Biochemist: The target is a C39 family peptidase from Bacteria candidate phyla, perhaps one domain of the full protein. The binder is a 64-residue minibinder. These are the two starting sequences.
Target: MKVLYEIPLYSQNWNLDEWKKLGFSSRDDAEYWERSCCGILCVNEIASFLNETKYSTSSLIKQGQELGGYSEEYGWKHEGLVRLVEKLGLHAERKTLSTKELQKALEEKKLPIVSIKWAFKNNKLLIEKILFWKRFGGHLAVVVGYDDEGFYVNHTSKVAEQNWKAGLVPYDKFNDCYTGRAILVWK
Starting binder: QSPEDDLRTPEGRMRRYIQLVRDALRIPDPAERAAAIARIQADREEDFAPQADYSGSDYDALLQ

The predicted pose of the binder on its target:
């Protein structure tokens, strides 16, 4: 069985010299959000797909902040991203889901933003294992489909080569990195 | 920026935990090393526990 949605990728690696065109007040402002906007990019990707419209990332950041969804200390609250999605006229729900439940959600066109750790890296340093031995995640990605081999994921990063669209993540690798926390988004 | 100023930000606190782990890994005695690592993990877990419901920061740059 195969499900795959044509959800756009919005890169987290920006040309910071274009900070004004990106809608920020300075290069430093744009650089700050480049590092801190993975959740907003996930919302933008899914919302632009479901609503068939373009959104400005800087505008979504401002709207999310007005909803109280951002913490300077911890980043974007998962429930704050739910509120932002709802403001865009879509349904959202924060859930703890197994990989089987993610597959079922995808079949129902309920699109998952998933919490992950280690940015799907194949090789983890000992210090990373010590510091992240529990699943805090820290990063969000969009699951755009699945097949018999794994999940297809839109992944963003400020590291240019780690931005990829509909990349296959084998089930064993996905399970190693997936925290079980997701936000389902649907029309 | 002073070391105390670094500890006021999540990034600065994570840099400190990275260094504490590096120092602990140099402890020769296995039992003492394990105890030091467990203490660092407990302190970090308490400090970062709210992050489980947040997107957090990208830590890859800090480990390079």
């Amino acid at each position: 069985m195969k499900v795959l949605y044509e959800i756009p990728l919005y890169s987290q690696n920006w040309n910071l010299d274009e900070w004004k065109k990106l809608g920020f007040s300075s290069r430093d402002d744009a650089e700050y959000w480049e590092r801190s906007c993975c959740g907003i990019l996930c919302v933008n990707e899914i919302a632009s797909f479901l609503n068939e419209t373009k959104y400005s990332t800087s505008s979504l950041i401002k709207q999310g902040q007005e909803l109280g969804g951002y913490s300077e200390e911890y980043g974007w609250k998962h429930e704050g991203l739910v509120r932002l999605v709802e403001k865009l006229g879509l349904h959202a729900e924060r859930k703890t889901l197994s990989t089987k439940e993610l597959q079922k959600a995808l079949e129902e066109k309920k699109l998952p933003i998933v919490s992950i750790k280690w940015a799907f890296k194949n090789n983890k340093l000992l210090i990373e294992k010590i510091l992240f031995w529990k699943r805090f995640g820290g990063h969000l990605a969009v699951v755009v489909g699945y097949d018999d081999e794994g999940f297809y994921v839109n992944h963003t990063s400020k590291v240019a080569e780690q931005n990829w669209k509909a990349g296959l993540v084998p089930y064993d690798k996905f399970n190693d990195c997936y925290t079980g926390r997701a936000i389902l988004v649907w029309k | 920026q002073s070391p105390e100023d670094d500890l006021r930000t999540p990034e600065g606190r994570m840099r400190r935990y990275i260094q504490l782990v590096r120092d602990a890994l140099r402890i020769p005695d296995p039992a003492e090393r394990a105890a030091a690592i467990a203490r660092i993990q407990a302190d970090r877990e308490e400090d970062f526990a709210p992050q489980a419901d947040y997107s957090g920061s990208d830590y890859d740059a800090l480990l390079q």
How does the binder sit?

Structural biologist: It has three helices. Helix 1 lays M14, I18, V21 and L25 against a greasy target patch: L126, I127, I130, L131 and F132. On helix 2, Q41 and R44 hydrogen-bond to the backbone of I130 and L131, while E45 forms a salt bridge with K134. The loop from Y54 to G56 runs along the target's Y74, W76 and H78, joined largely through backbone hydrogen bonds. Structures and outcomes alike are computed, not measured: each verdict on binding is a prediction that rests on how good the modelled interface looks.

Biochemist: Start with R13L. R13 is on helix 1, where it packs against the target's E73 and forms a salt bridge with it. What does leucine do there?

Structural biologist: R13L is predicted to impair binding, so the starting design remains the parent. The model doesn't place this variant dependably, so its new contacts can't be read. A likely reason is that leucine has no charge to offer E73.

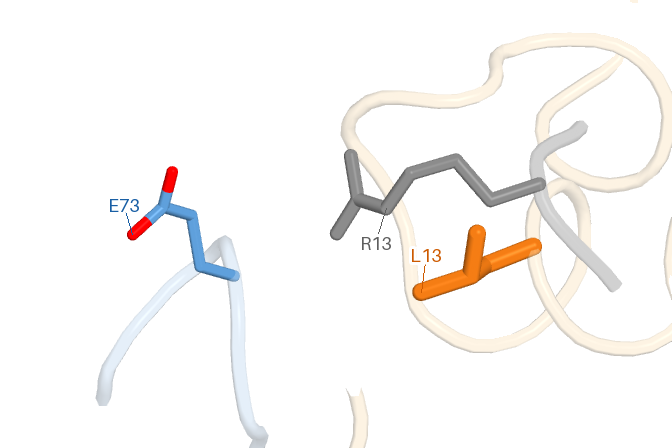
R13L beside the target's E73, with the old side chain in gray, the new one in orange and the target in blue. In every panel, a dashed line is a polar contact in that particular model; the discussion ignores those that don't recur across predictions.

Biochemist: Next, Q41N+R44Q+E45A on helix 2. Q41 and R44 hold the backbone of I130 and L131, and E45 pairs with K134. How does the trio do?

Structural biologist: It comes out behind in the prediction, and the parent stays. Again the pose is too uncertain to read. All three side chains get shorter and two lose their charge, which probably weakens their hold, but the mutations can't be separated.

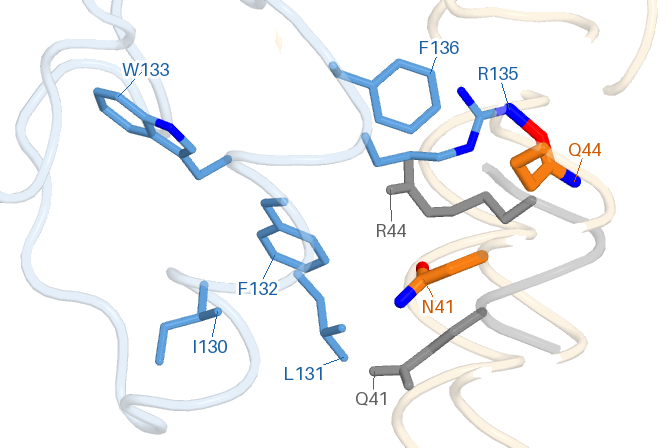
Q41N and R44Q, with the target's I130, L131, F132, W133, R135 and F136.

Biochemist: D47Y, then. D47 is on helix 2 and hardly reaches the target's Y74.

Structural biologist: The modelled interface improves greatly, and D47Y becomes the parent. Y47 packs against Y74, and its side chain hydrogen-bonds to the backbone of E73. The likely gain is a large aromatic ring with a polar tip, in place of a small acid that did little and sat near an acidic residue.

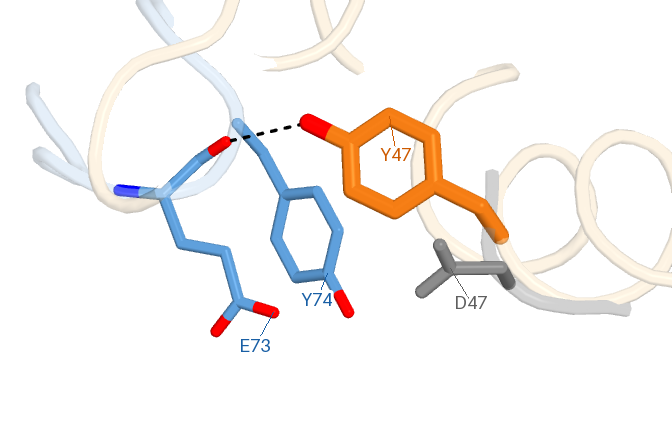
D47Y, with the target's E73 and Y74.

Biochemist: Now P10E+L25F+D53V. P10 packs on E73 and Y74, L25 on L126 and I130. D53 pairs with H78 backbone to backbone and forms a salt bridge with R94.

Structural biologist: This variant is expected to hurt binding badly, so the parent is unchanged. No trustworthy pose comes with it. Glutamate at 10 would bring negative charge towards E73, and valine at 53 gives up the charge facing R94. Either could contribute, and so could the bulkier F25.

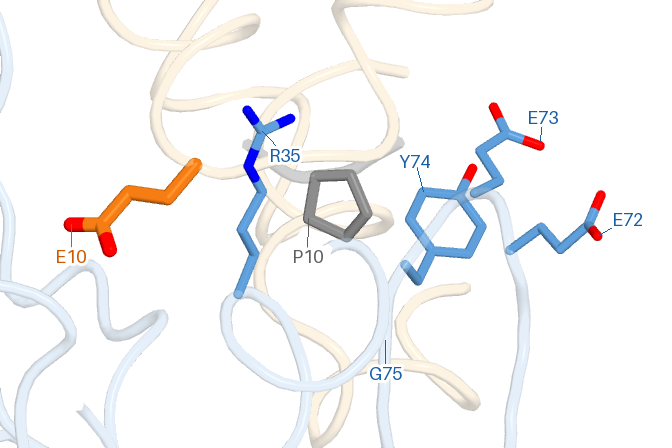
P10E laid onto the earlier design's pose, with the target's R35, E72, E73, Y74 and G75.

Biochemist: E11D+L25E+Y54F is next. E11 forms a salt bridge with the target's R35, L25 packs on L126 and I130, and Y54 lies across S71, Y74, W76 and K77.

Structural biologist: The prediction puts it behind, and the parent holds. D11 keeps the salt bridge and F54 keeps the packing, but E25 has only slight contact with L126 and I130. The charged side chain in a greasy patch is the likeliest cost, though the three were never tested apart.

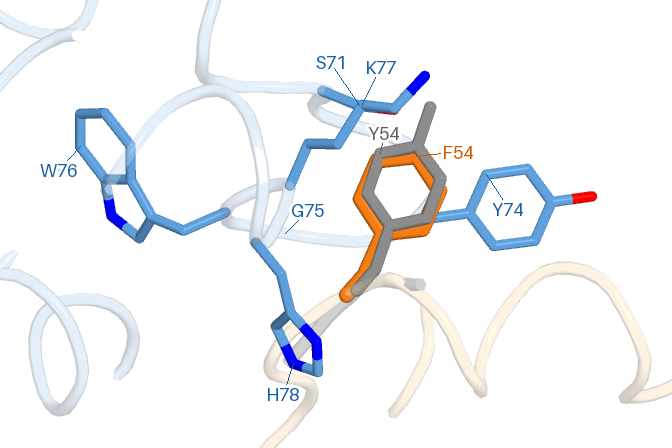
Y54F, with the target's S71, Y74, G75, W76, K77 and H78.

Biochemist: Take L25I+S57H+D60Q. L25 is in that same patch. S57, in the loop, hydrogen-bonds to the backbone of R35 and pairs with G138 through its own backbone. D60, on helix 3, only grazes W118 and K121.

Structural biologist: This one comes out ahead in the prediction, and all three mutations enter the parent. H57 hydrogen-bonds to S36 and to the backbone of E72 and G75, and it packs on Y70. Q60 hydrogen-bonds to W118 and E128. I25 still packs on L126. Removing a negative charge near E128 plausibly helps, but the gain belongs to the set.

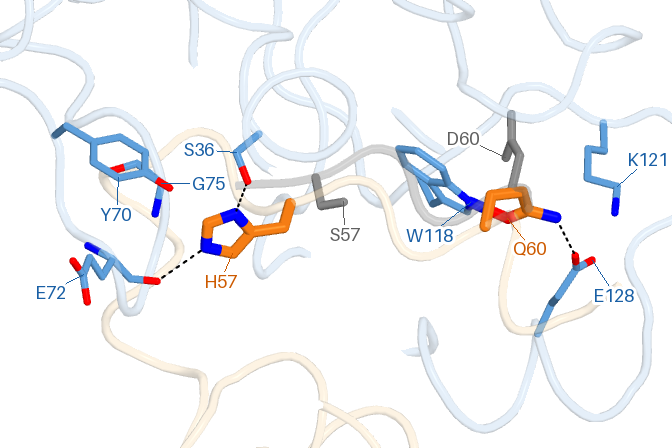
S57H and D60Q, with the target's S36, Y70, E72, G75, W118, K121 and E128.

Biochemist: A52E by itself? A52 ends up near R181 on helix 2, with backbone hydrogen bonds to F136 and R181.

Structural biologist: A52E is predicted to impair binding, and the parent stays put. E52 packs on R181, and its backbone bonds to R94 and R181, but the link to F136 goes. So do Y47's hydrogen bonds to E73 and Y74. An acid beside an arginine looks sensible on paper, and these contacts don't fully explain why it loses.

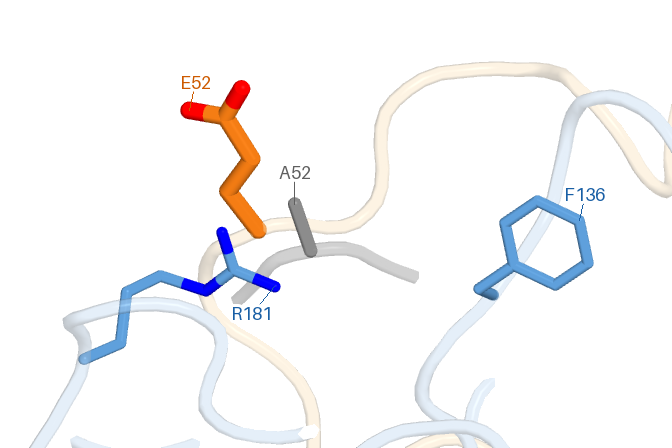
A52E, with the target's F136 and R181.

Biochemist: What about V21A+A52E+S55G? V21 packs on I127, I130 and L131. A52 is as before. S55, in the loop, pairs with the backbone of W76 and H139 and packs on W76 and L140.

Structural biologist: The modelled interface deteriorates, so nothing is carried forward. A21 keeps I127 and L131 but drops I130. E52 does form a salt bridge with R181, while G55 retains only its backbone pairing with W76. Here too, the added salt bridge doesn't rescue the variant.

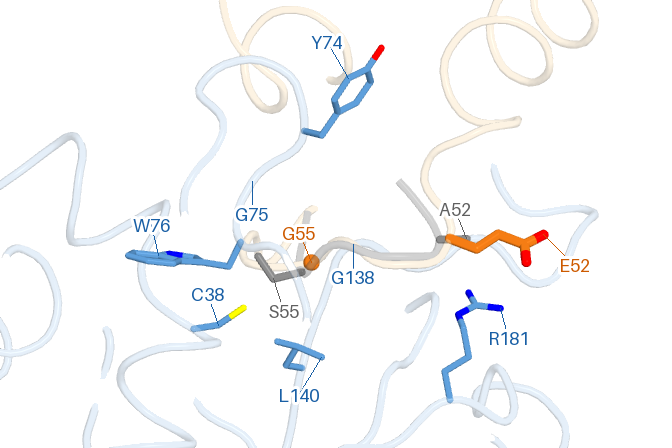
A52E and S55G, with the target's C38, Y74, G75, W76, G138, L140 and R181.

Biochemist: Then Y47F+S55H+Q64F. Y47 now hydrogen-bonds to the side chain of E73 and, through its backbone, to Y74. S55 is unchanged, and Q64, at the chain's end, packs on V159.

Structural biologist: Binding is expected to suffer heavily, and the parent remains. F47 makes only slight contact with E73 and Y74. H55 packs on C38, G75 and L140, and F64 has almost nothing to rest on. Losing the tyrosine's hydroxyl, and with it the bond to E73, is one plausible cause among three changes.

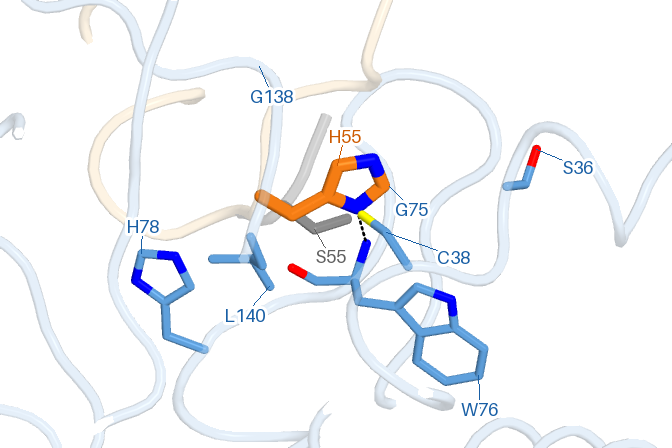
S55H, with the target's S36, C38, G75, W76, H78, G138 and L140.

Biochemist: V21A+D23E+S55G repeats two mutations from before. V21 and S55 touch what they did then, and D23, on helix 1, has no steady contact with the target.

Structural biologist: It is predicted to improve binding, and the three mutations join the parent. G55 pairs through its backbone with W76, G138 and H139. A21 still packs on I127 and L131, and Y17 and I18 both reach L131. The earlier trio differs only in carrying A52E instead of D23E, and E23 touches nothing, so A52E was probably what held that trio back.

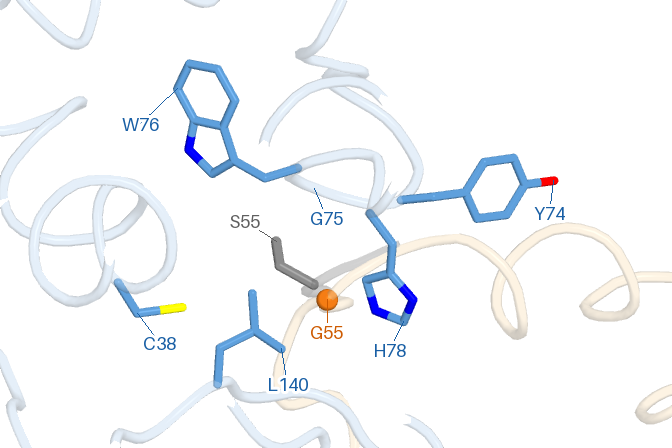
S55G, with the target's C38, Y74, G75, W76, H78 and L140.

Biochemist: R44E, alone. R44 hydrogen-bonds to the backbone of L131 and packs on L131, F132, W133 and F136.

Structural biologist: The prediction turns sharply against it, and the parent stands. E44 still packs on L131 and F136 and picks up a hydrogen bond to W133, but the bond to L131's backbone is gone. The shorter, oppositely charged side chain probably can't replace what arginine does here.

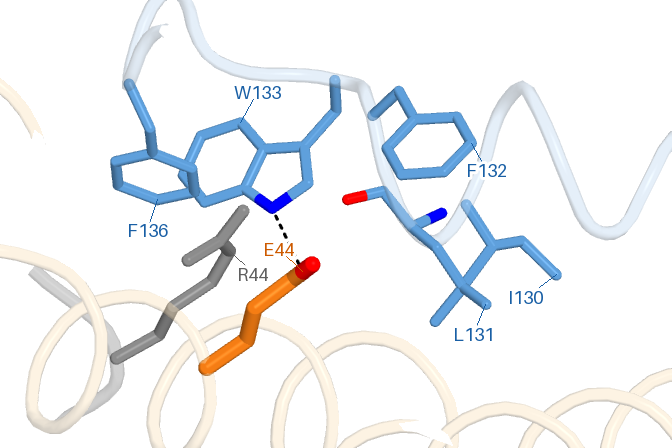
R44E, with the target's I130, L131, F132, W133 and F136.

Biochemist: R22K+I40V+D53E looks conservative. R22 packs on I127, I40 just brushes L131, and D53 pairs with H78 through its backbone.

Structural biologist: Even so, it comes out behind, and the parent is kept. K22 and V40 touch what their predecessors touched, and E53 keeps H78 and adds a salt bridge with R94. G55 loses its pairing with G138. The contacts give no clear reason for the result.

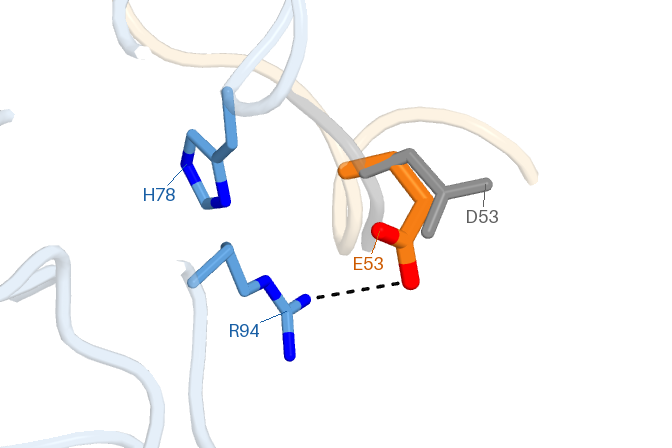
D53E, with the target's H78 and R94.

Biochemist: I25Y+Q41F+R44W puts three aromatics at the helical face. I25 packs on L126 and I130, Q41 holds the backbone of I130, and R44 holds that of L131.

Structural biologist: It is expected to hurt binding severely, leaving the parent as it was. The pose can't be trusted, so there are no new contacts to describe. Phenylalanine and tryptophan can't make the side-chain hydrogen bonds that Q41 and R44 make to those backbones, which probably matters.

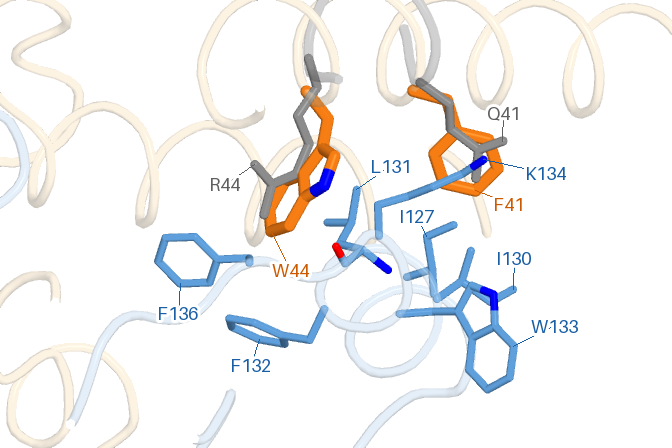
Q41F and R44W, with the target's I127, I130, L131, F132, W133, K134 and F136.

Biochemist: Now A52E+H57F+Y59F. A52 packs on R181, H57 hydrogen-bonds to the backbone of E72 and G75, and Y59, on helix 3, does the same to E73.

Structural biologist: A steep loss is predicted, and the parent survives. F57 packs on S36, Y74 and G75, and F59 on F132, F136 and G138. E52 forms a salt bridge with R135. Both aromatic swaps add packing but give up polar side-chain bonds, a likely part of the cost alongside A52E.

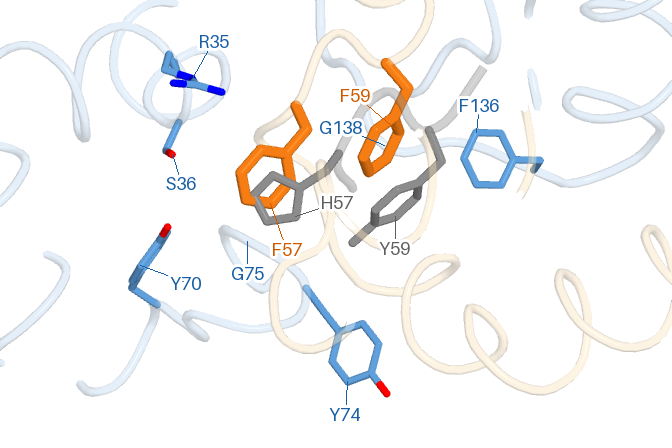
H57F and Y59F, with the target's R35, S36, Y70, Y74, G75, F136 and G138.

Biochemist: F48Y+A52E+Y54Q? F48 barely meets Y74, A52 is near R181, and Y54 covers S71, Y74, W76 and K77 with a backbone bond to H78.

Structural biologist: The modelled interface worsens markedly, so the parent doesn't change. The binder also shifts on the target. Y48 packs on F136 and hydrogen-bonds to R181, but Q54 keeps only Y74 and K77. Swapping an aromatic ring for a smaller polar group probably costs packing there.

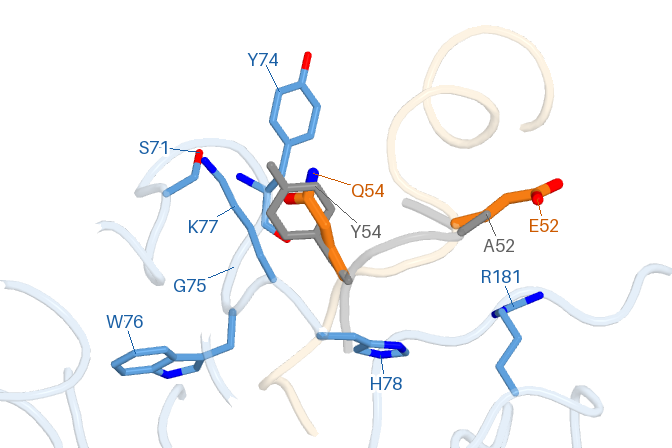
A52E and Y54Q, with the target's S71, Y74, G75, W76, K77, H78 and R181.

Biochemist: E45S+F48Y+Y54W keeps an aromatic at 54. E45 has its salt bridge with K134, and F48 and Y54 are as before.

Structural biologist: It still falls far behind in the prediction, and the parent is retained. W54 packs on everything Y54 did, plus G75, and Y48 packs on F136. S45 has little contact left and no charge for K134, which is the clearest loss, though not a proven cause.

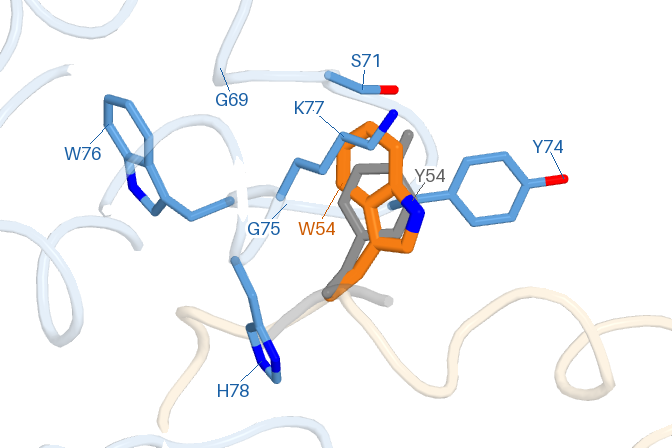
Y54W, with the target's G69, S71, Y74, G75, W76, K77 and H78.

Biochemist: Q41R+R44N+D53E, then. Q41 bonds to the backbone of I130, R44 to that of L131, and D53 pairs with H78.

Structural biologist: Binding is predicted to be much poorer, and the parent stays. R41 bonds to the backbone of K129 and I130, and E53 gains a salt bridge with R94. N44, however, has no steady contact at all. The short asparagine probably can't reach what arginine reached.

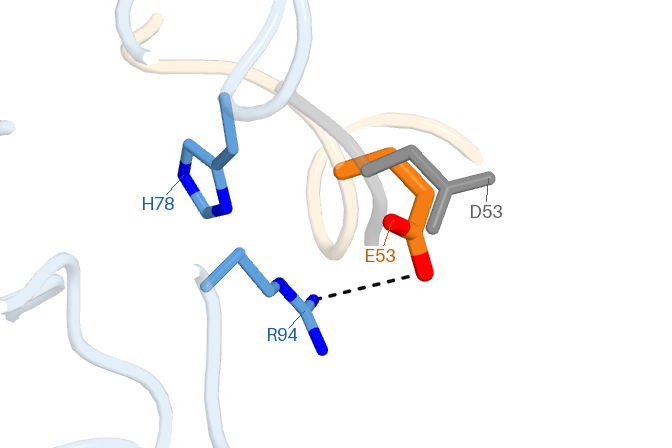
D53E, with the target's H78 and R94.

Biochemist: And R44M+A52D+Q60A? R44 and A52 are as described, and Q60 hydrogen-bonds to N123 and E128 and packs on F132.

Structural biologist: That is a large predicted setback, and the parent is untouched. M44 packs on L131 and W133 without the backbone bond. D52 forms a salt bridge with R181, and A60 packs on W118 but has lost its hydrogen bonds. Methionine and alanine lack the polar groups for those bonds, which likely contributes.

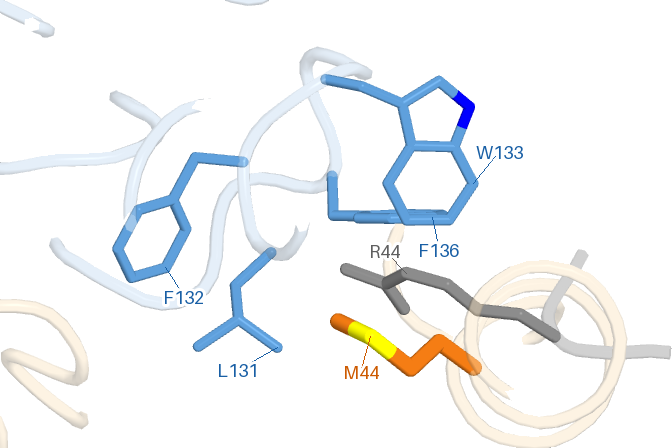
R44M, with the target's L131, F132, W133 and F136.

Biochemist: So which design finishes on top?

Structural biologist: The parent set by V21A+D23E+S55G, which also carries D47Y, L25I, S57H and D60Q. It is predicted to bind far better than the starting design.
Final binder: QSPEDDLRTPEGRMRRYIQLAREAIRIPDPAERAAAIARIQADREEYFAPQADYGGHDYQALLQ

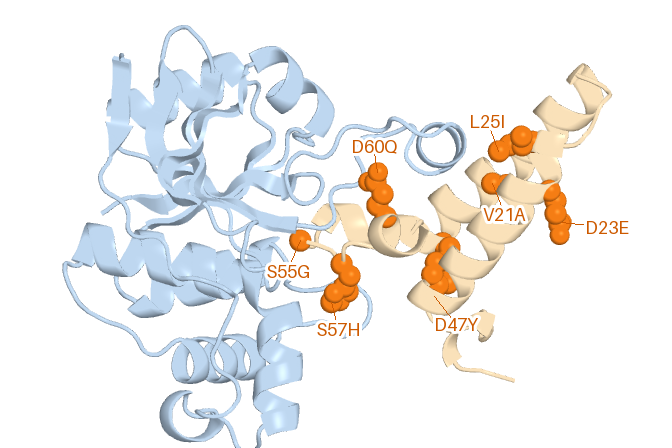
The whole final complex, target pale blue and binder pale orange, with the side chains that differ from the start as orange spheres.

Biochemist: What does this target want from a binder?

Structural biologist: The predictions favor a greasy helix 1 against L126, I127, I130 and L131. Position 25 wants a mid-sized aliphatic: leucine and isoleucine serve, while phenylalanine, glutamate and tyrosine appear only in losing sets. Alanine is acceptable at 21. At 13, a positive charge is favored over leucine.

On helix 2, R44 is the firmest lesson. Glutamate loses badly by itself, and glutamine, tryptophan, asparagine and methionine all sit in losing sets. Keep Q41 for I130's backbone and E45 for K134, with less certainty, since their replacements always came in company. Tyrosine at 47 is a strong gain beside E73 and Y74.

Position 52 should stay small and uncharged. Glutamate loses alone and in every set, and aspartate's one set loses too, even with a salt bridge to R181. D53 is best left alone, as its longer acid gains R94 without any predicted benefit.

In the loop, keep Y54, since phenylalanine, tryptophan and glutamine all belong to losing sets. Glycine at 55, histidine at 57 and glutamine at 60 came in with winning sets, so their separate shares are unknown. Above all, avoid trading a side chain that bonds to the target's backbone for one that only packs, and don't assume that a new salt bridge will pay for itself.